Researcher: An isoleucine on one helix of our target, a Ni/Fe hydrogenase from Alphaproteobacteria, meets two helices of an 81-residue minibinder.

The target sequence is: MRLVVFAWGNESRGDDGIGPLLLRALENAGWDEAELIEDFQLQIEHALDLRGADLALFLDAGRDTPAPFFFREIFPRGGMTHTSHALAPESVLDVFRQIEQAAPPPSFLLCVRGTSFGLGEGLSPQGAARLDQARAFLGRLGEARRPDAWRDAARAL

The starting binder is: MSEGAREFIRVDEAFHRAFFEWRARGGRDPEEAAEALRLYLEALRLYAELARSARRRGEEGSREFRYLQLLFEDTPSLRFS

Co-folded model of the target and the binder:
Amino acid sequence: MRLVVFAWGNESRGDDGIGPLLLRALENAGWDEAELIEDFQLQIEHALDLRGADLALFLDAGRDTPAPFFFREIFPRGGMTHTSHALAPESVLDVFRQIEQAAPPPSFLLCVRGTSFGLGEGLSPQGAARLDQARAFLGRLGEARRPDAWRDAARAL
Amino acid sequence: MSEGAREFIRVDEAFHRAFFEWRARGGRDPEEAAEALRLYLEALRLYAELARSARRRGEEGSREFRYLQLLFEDTPSLRFS
């Protein structure tokens, strides 16, 4: 079983740092065997990091997402822009499908609701609390790192 | 310029030529569409490999990679599926 976890965001912009901070929390929580990939933005080449993966997880923060977070399975979605960067996770899956001519591994998105995204800001109090809730949820996901278990977890939210 | 970069440029140029010729002839010939798609997918794969390599070497900001990135961002989006 090979697990790949992506997180993106800018830690210098308040709650936009939640994804990267969650990724580091996973490293400290014994997700050492998972491949952990951090960047400022999702990019075309992240599709190549899915090669050989059996399960994928994408960690993000957003303004227009349910609080404290949502967690759901995601699928390839066409119609991506011409940009080589700032892709949605579903677009990364679509790039994989195009390059590999095969379905990507089962993939899930956890998106934490952020409140403040200003340059030079740390986490908002709400963002920090929601990060902790997401971290606890990820601890439960870590107990059974299989697509069927994660589908059950997503349905139970 | 690296050999991979030269290959990407060559394929991207061939894609542009095939794509715009297909469009100029009405965009209805399935064999021309298939060739343009093949070249698009090849360019996409080559770009992804070059971008991953640049990231691993810390060369995302290099003049060469920035040029390749601009070329790829100028490539028409194809929705053949």

Modeller: That is target Ile44, touched by binder Leu44 and Tyr47 from helix 2 and Phe72 from helix 3. All structures and binding effects here are predicted, not measured. Each candidate modifies the reference, the best design so far, and replaces it only if better.

Researcher: Does changing binder His16 to Asn strengthen binding?

Modeller: No, predicted binding stays about the same. Neither side chain at this helix 1 position holds a contact with the target. Binder Arg79 leaves target Gly79, at no evident cost.

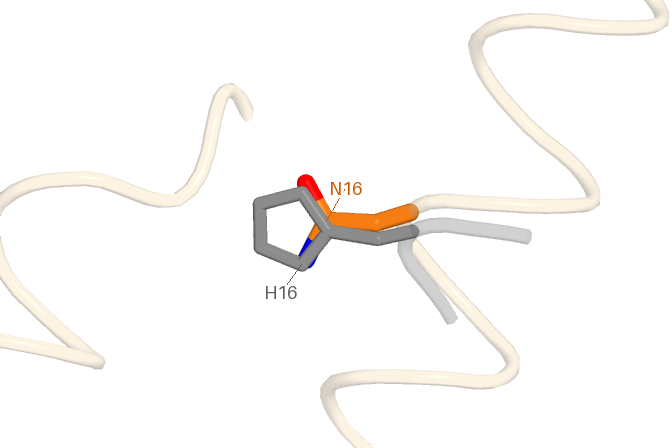
His16 to Asn, with the old side chain gray and the new orange; target residues, otherwise blue, are too distant to appear. Here and below, any dashes link polar atoms that lie close in one sampled model; the text goes by what most predictions agree on, which may be fewer bonds.

Researcher: Would you keep or drop Tyr47 to Phe, Glu73 to Leu and Pro76 to Val together?

Modeller: Drop them; predicted binding suffers, and the binder has no reliable placement. Binder Tyr47 and Glu73 both hydrogen-bond to target Ser84, which Phe and Leu side chains cannot do. That may explain it, though no substitution is isolated.

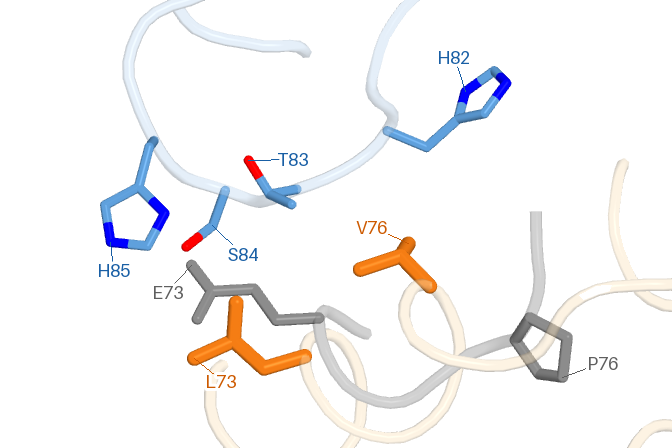
Glu73 to Leu and Pro76 to Val beside target His82, Thr83, Ser84 and His85.

Researcher: Verdict on Arg52 to Asn?

Modeller: Strongly detrimental in the prediction, with no convincing complex. Binder Arg52 lies against target Leu48 and forms a salt bridge with target Asp49. Short, neutral Asn probably lacks the reach and charge for this spot.

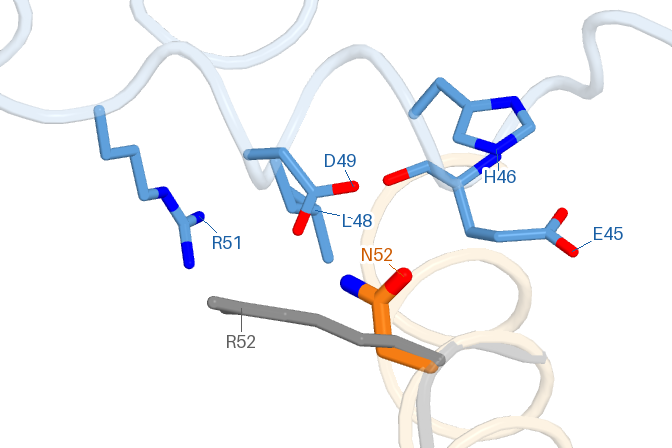
Arg52 to Asn, overlaid on the reference pose, near target Glu45, Leu48, Asp49 and Arg51.

Researcher: Is Glu49 to Lys an improvement over the reference?

Modeller: No, it's a large predicted step backward. Binder Glu49 touches target Leu48 and pairs with the target's positive Arg51. Lys plausibly turns that attraction into repulsion, and the binding arrangement becomes uncertain.

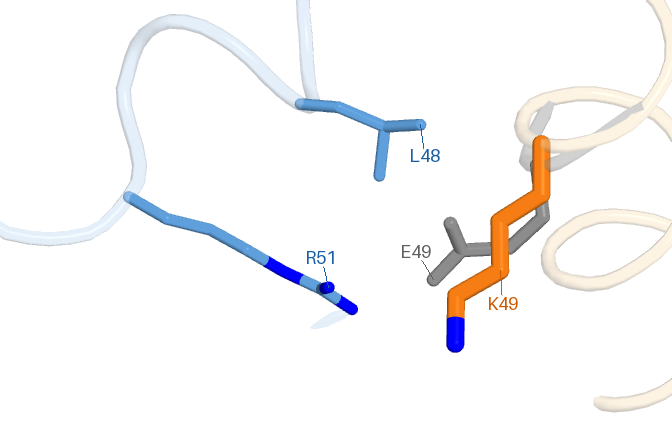
Glu49 to Lys beside target Leu48 and Arg51.

Researcher: Does combining Leu41 to Ile, Asp74 to Glu and Pro76 to Met strengthen binding?

Modeller: Yes, it strengthens predicted binding, and this candidate becomes the reference. On helix 3, Pro76 only grazes target His82, whereas Met rests against target Ile44, Thr83 and Ser84. Binder Ile41 touches target Gln98 more lightly than Leu does, and position 74 stays out of steady contact. Elsewhere, binder Arg55 gains a salt bridge to target Asp39, while binder Arg52 loses its bridge to target Asp49 and binder Arg79 leaves target Gly79. Methionine's flexible, nonpolar reach is a plausible cause, but the effects cannot be separated.

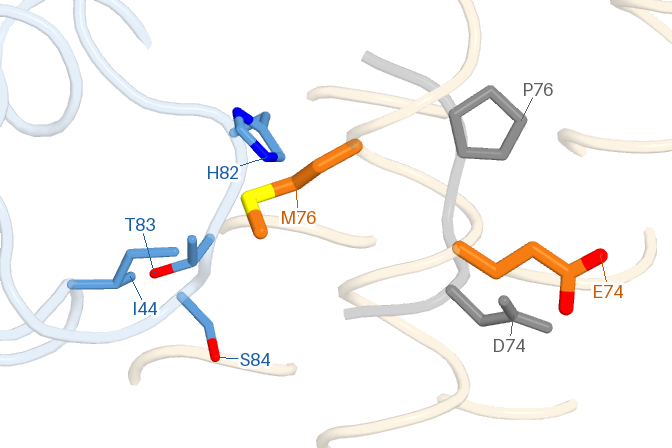
Pro76 to Met and Asp74 to Glu, with target Ile44, His82, Thr83 and Ser84.

Researcher: Keep or drop Ile41 to Phe, Tyr47 to Phe and Glu49 to Asp?

Modeller: Drop them; modelled binding suffers badly, leaving no dependable pose. On the target side, Gln98 may be crowded by the ring at binder position 41, Ser84 loses a neighbouring hydroxyl, and Arg51 may lie beyond the shorter Asp's reach. Any could contribute.

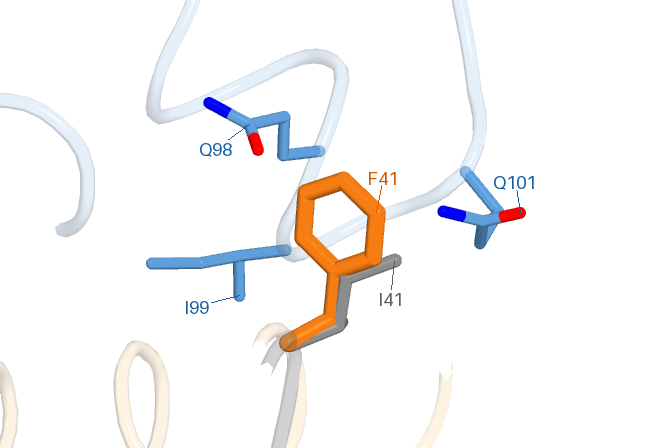
Ile41 to Phe, overlaid on the reference pose, near target Gln98, Ile99 and Gln101.

Researcher: Verdict on Ala51 to Thr with Arg55 to Glu?

Modeller: Predicted to be strongly detrimental, with no trustworthy placement. Binder Arg55 forms salt bridges with target Asp39 and Glu45 and a hydrogen bond with target His46, so Glu would face like charges. Thr may also crowd target Glu45, which binder Ala51 touches.

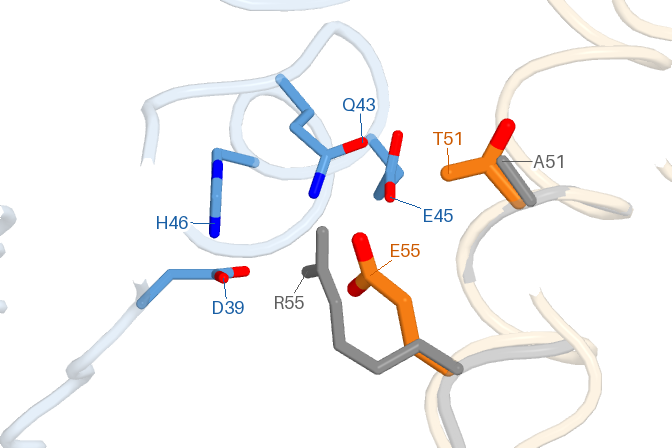
Arg55 to Glu and Ala51 to Thr, overlaid on the reference pose, near target Asp39, Glu45 and His46.

Researcher: Is Arg52 to Asp an improvement?

Modeller: No, it's a large step backward in predicted binding, and the pose is unresolved. Binder Arg52 sits near the target's like-charged Arg51, so an acid might seem attractive. But Asp probably gives up the contact with target Leu48 and brings negative charge near target Glu45 and Asp49.

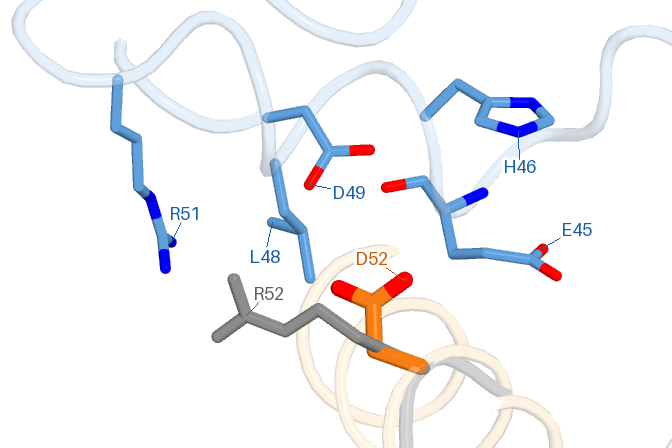
Arg52 to Asp, overlaid on the reference pose, near target Glu45, Leu48, Asp49 and Arg51.

Researcher: Does Ala51 to Val with Arg55 to Glu strengthen binding?

Modeller: No, predicted binding gets much weaker, again without a credible complex. Nonpolar Val beside target Glu45 gives the same outcome as Thr. I suspect the shared charge reversal facing the target's acids, although both Val and Thr also add branched bulk.

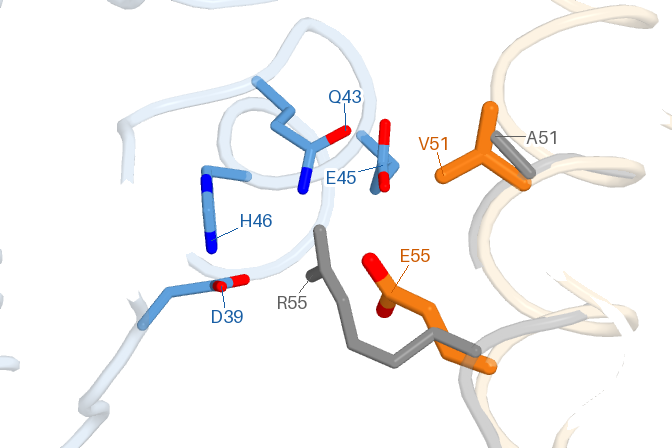
Arg55 to Glu and Ala51 to Val, overlaid on the reference pose, near target Asp39, Gln43 and Glu45.

Researcher: Would you keep Leu44 to Tyr?

Modeller: Drop it; expected binding suffers severely. Binder Leu44 nestles among target Ile44, Val95, Gln98 and Ile99. This mostly nonpolar patch probably cannot house a larger ring with a polar tip, and no clear pose emerges.

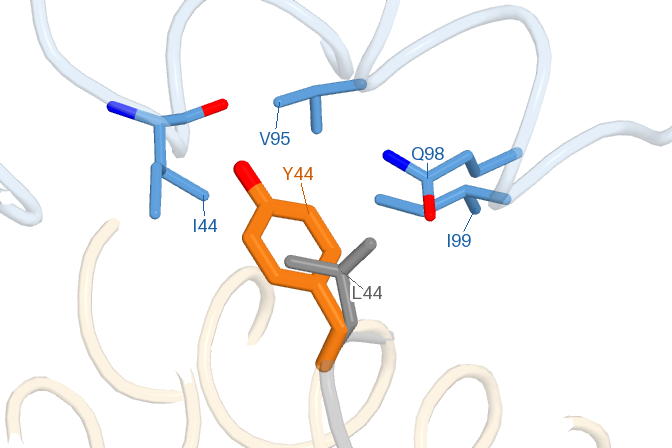
Leu44 to Tyr, overlaid on the reference pose, among target Ile44, Val95, Gln98 and Ile99.

Researcher: Verdict on Phe80 to Tyr?

Modeller: Beneficial in the prediction, so it joins the reference. Phe80, on binder helix 3, has no lasting target contact, while Tyr settles against target Gly79. Glycine leaves the loop backbone accessible, which may suit a ring with a polar end. The gain comes despite binder Glu73 losing a hydrogen bond to target His85.

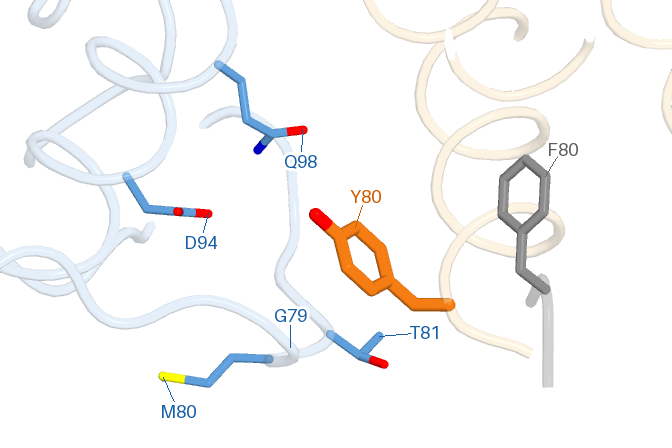
Phe80 to Tyr, with the old binder overlaid on the new pose, near target Gly79, Met80, Thr81, Asp94 and Gln98.

Researcher: Is Arg45 to Tyr with Gln69 to His an improvement?

Modeller: No, it's a large computed step backward. Binder Tyr45 keeps arginine's contact with target Ile99 and adds target Leu48. However, binder His69 only brushes target Ser84, where Gln makes a hydrogen bond, and binder Met76 comes off target Ile44. These losses may outweigh the added packing.

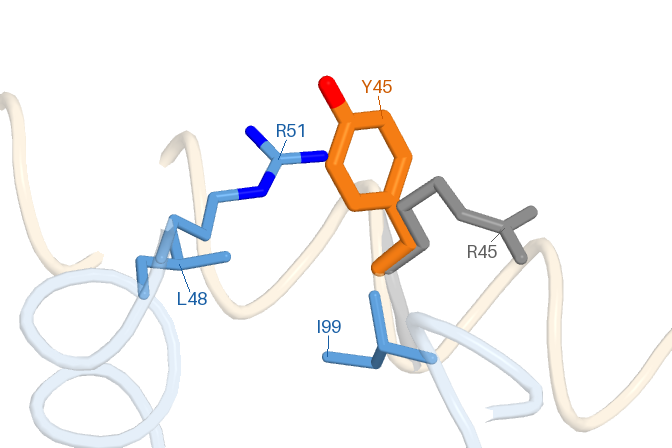
Arg45 to Tyr beside target Leu48, Arg51 and Ile99.

Researcher: Does Phe72 to Tyr strengthen binding?

Modeller: No, modelled binding gets much weaker. The ring still meets target Ile44, but binder Glu73 loses its hydrogen bond to target Ser84, and binder Met76 leaves target Ile44 and Thr83. Accommodating the hydroxyl may displace this stretch of helix 3.

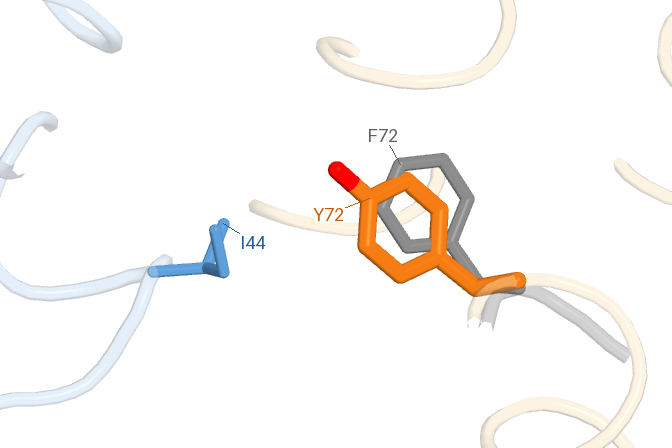
Phe72 to Tyr beside target Ile44.

Researcher: Keep or drop Asp12 to Asn?

Modeller: Keep it; predicted binding improves, making this the reference. The substitution removes a negative charge from binder helix 1, but neither residue steadily touches the target, so the contacts don't explain the gain.

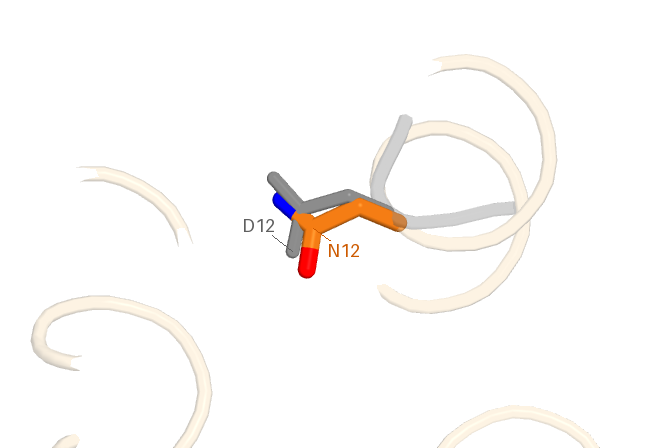
Asp12 to Asn, with no target residue near enough to draw.

Researcher: Verdict on Ala51 to His, Arg52 to His and Gln69 to His?

Modeller: Strongly detrimental as modelled, despite new contacts. Binder His51 reaches target Gln43 as well as Glu45, and binder His52 hydrogen-bonds to that glutamate while retaining target Leu48. But binder position 69 loses its hydrogen bond to target Ser84, and binder Tyr47 leaves target Ile44. The new contacts may come at the expense of the overall fit.

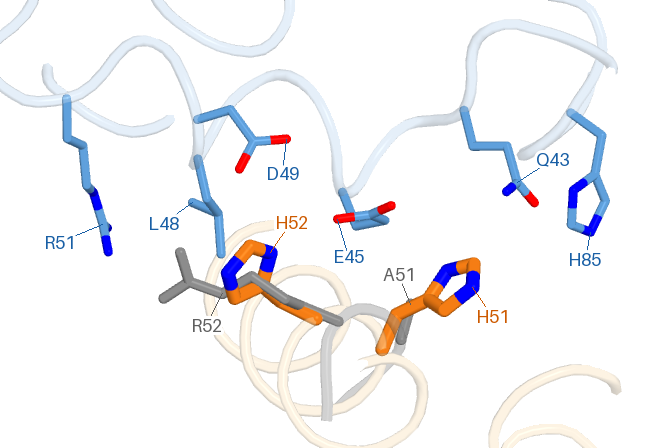
Arg52 to His and Ala51 to His near target Gln43, Glu45, Leu48 and Asp49.

Researcher: Is Ala48 to His an improvement?

Modeller: No, it's a major predicted setback, with no reliable complex. Binder Ala48 sits against target Leu48, where there is probably room for a methyl group but not a polar ring.

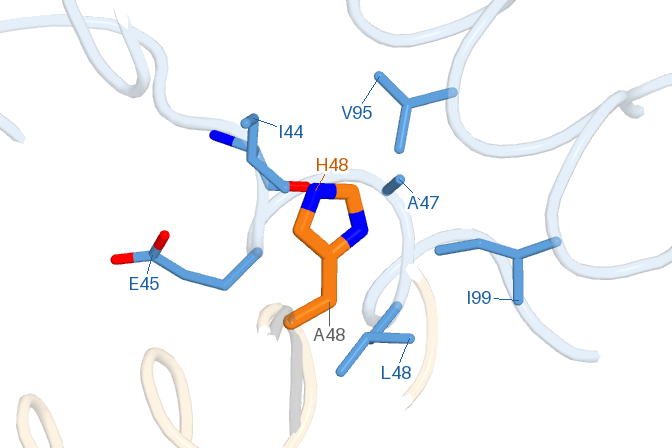
Ala48 to His, overlaid on the reference pose, near target Ile44, Glu45, Leu48 and Ile99.

Researcher: Does combining Arg45 to Tyr, Glu49 to Ile and Met76 to Val strengthen binding?

Modeller: No, predicted binding gets weaker. Binder Tyr45 again adds target Leu48, and binder Arg52 gains target Glu45. But binder Ile49 cannot form the salt bridge to target Arg51, and the shorter Val76 touches target Met80 instead of Ile44, Thr83 and Ser84. Either loss could be responsible.

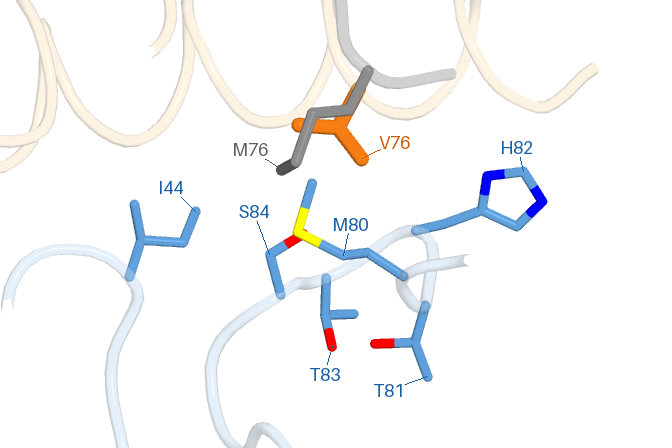
Met76 to Val near target Ile44, Met80, Thr83 and Ser84.

Researcher: Would you keep Leu37 to Glu with Phe72 to Met?

Modeller: Keep them; computed binding improves, and both enter the reference. On helix 2, Glu37 grazes target Gln98, where Leu has no steady contact. Binder Met72 touches target Ile44 more lightly than Phe, while binder Gln69 gains packing against target His85. Flexible Met may let helix 3 settle, but neither substitution can take the credit alone.

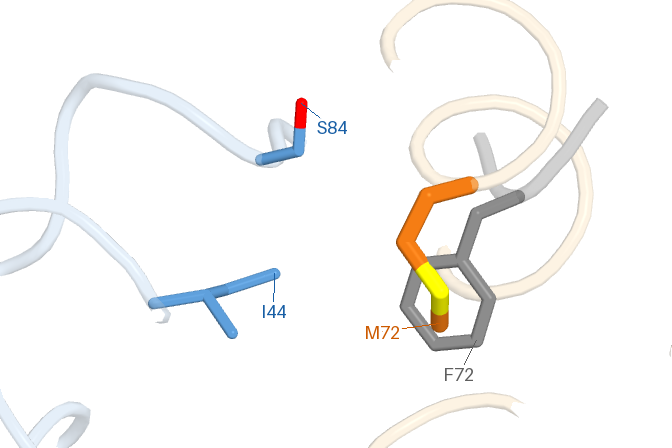
Phe72 to Met beside target Ile44 and Ser84.

Researcher: Which design is best overall?

Modeller: That last candidate, predicted to bind far better than the start. It carries Asp12 to Asn, Leu37 to Glu, Leu41 to Ile, Phe72 to Met, Asp74 to Glu, Pro76 to Met and Phe80 to Tyr.

Its sequence is: MSEGAREFIRVNEAFHRAFFEWRARGGRDPEEAAEAERLYIEALRLYAELARSARRRGEEGSREFRYLQLLMEETMSLRYS

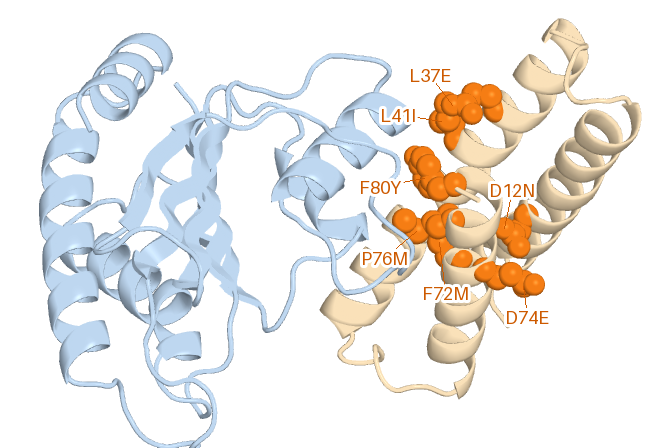
The final complex, with the target pale blue, the binder pale orange and side chains changed from the start as orange spheres.

Researcher: What does this target want from a binder?

Modeller: The predictions favor a closely fitting nonpolar face on helix 2: Leu44 against target Ile44, Val95 and Ile99, Tyr47 against target Ile44, and small Ala48 against target Leu48. Around it they favor long charged side chains, with Glu49 facing target Arg51, Arg52 lying along target Leu48, and Arg55 facing target Asp39 and Glu45. Alanine seems safest at binder position 51, though it never changes alone.

On helix 3 they favor side chains that reach the target's loop: Gln69 at His85, Met76 at Ser84 and nearby Ile44, and Tyr80 at Gly79. Of these, only Tyr80 has support from a single substitution. Away from the interface, binder Asn12 is favored for unclear reasons.

They argue against reversing the charges on helix 2, putting rings at binder positions 44 or 48, placing Tyr at 72, and adding contacts at the cost of the packing around target Ile44.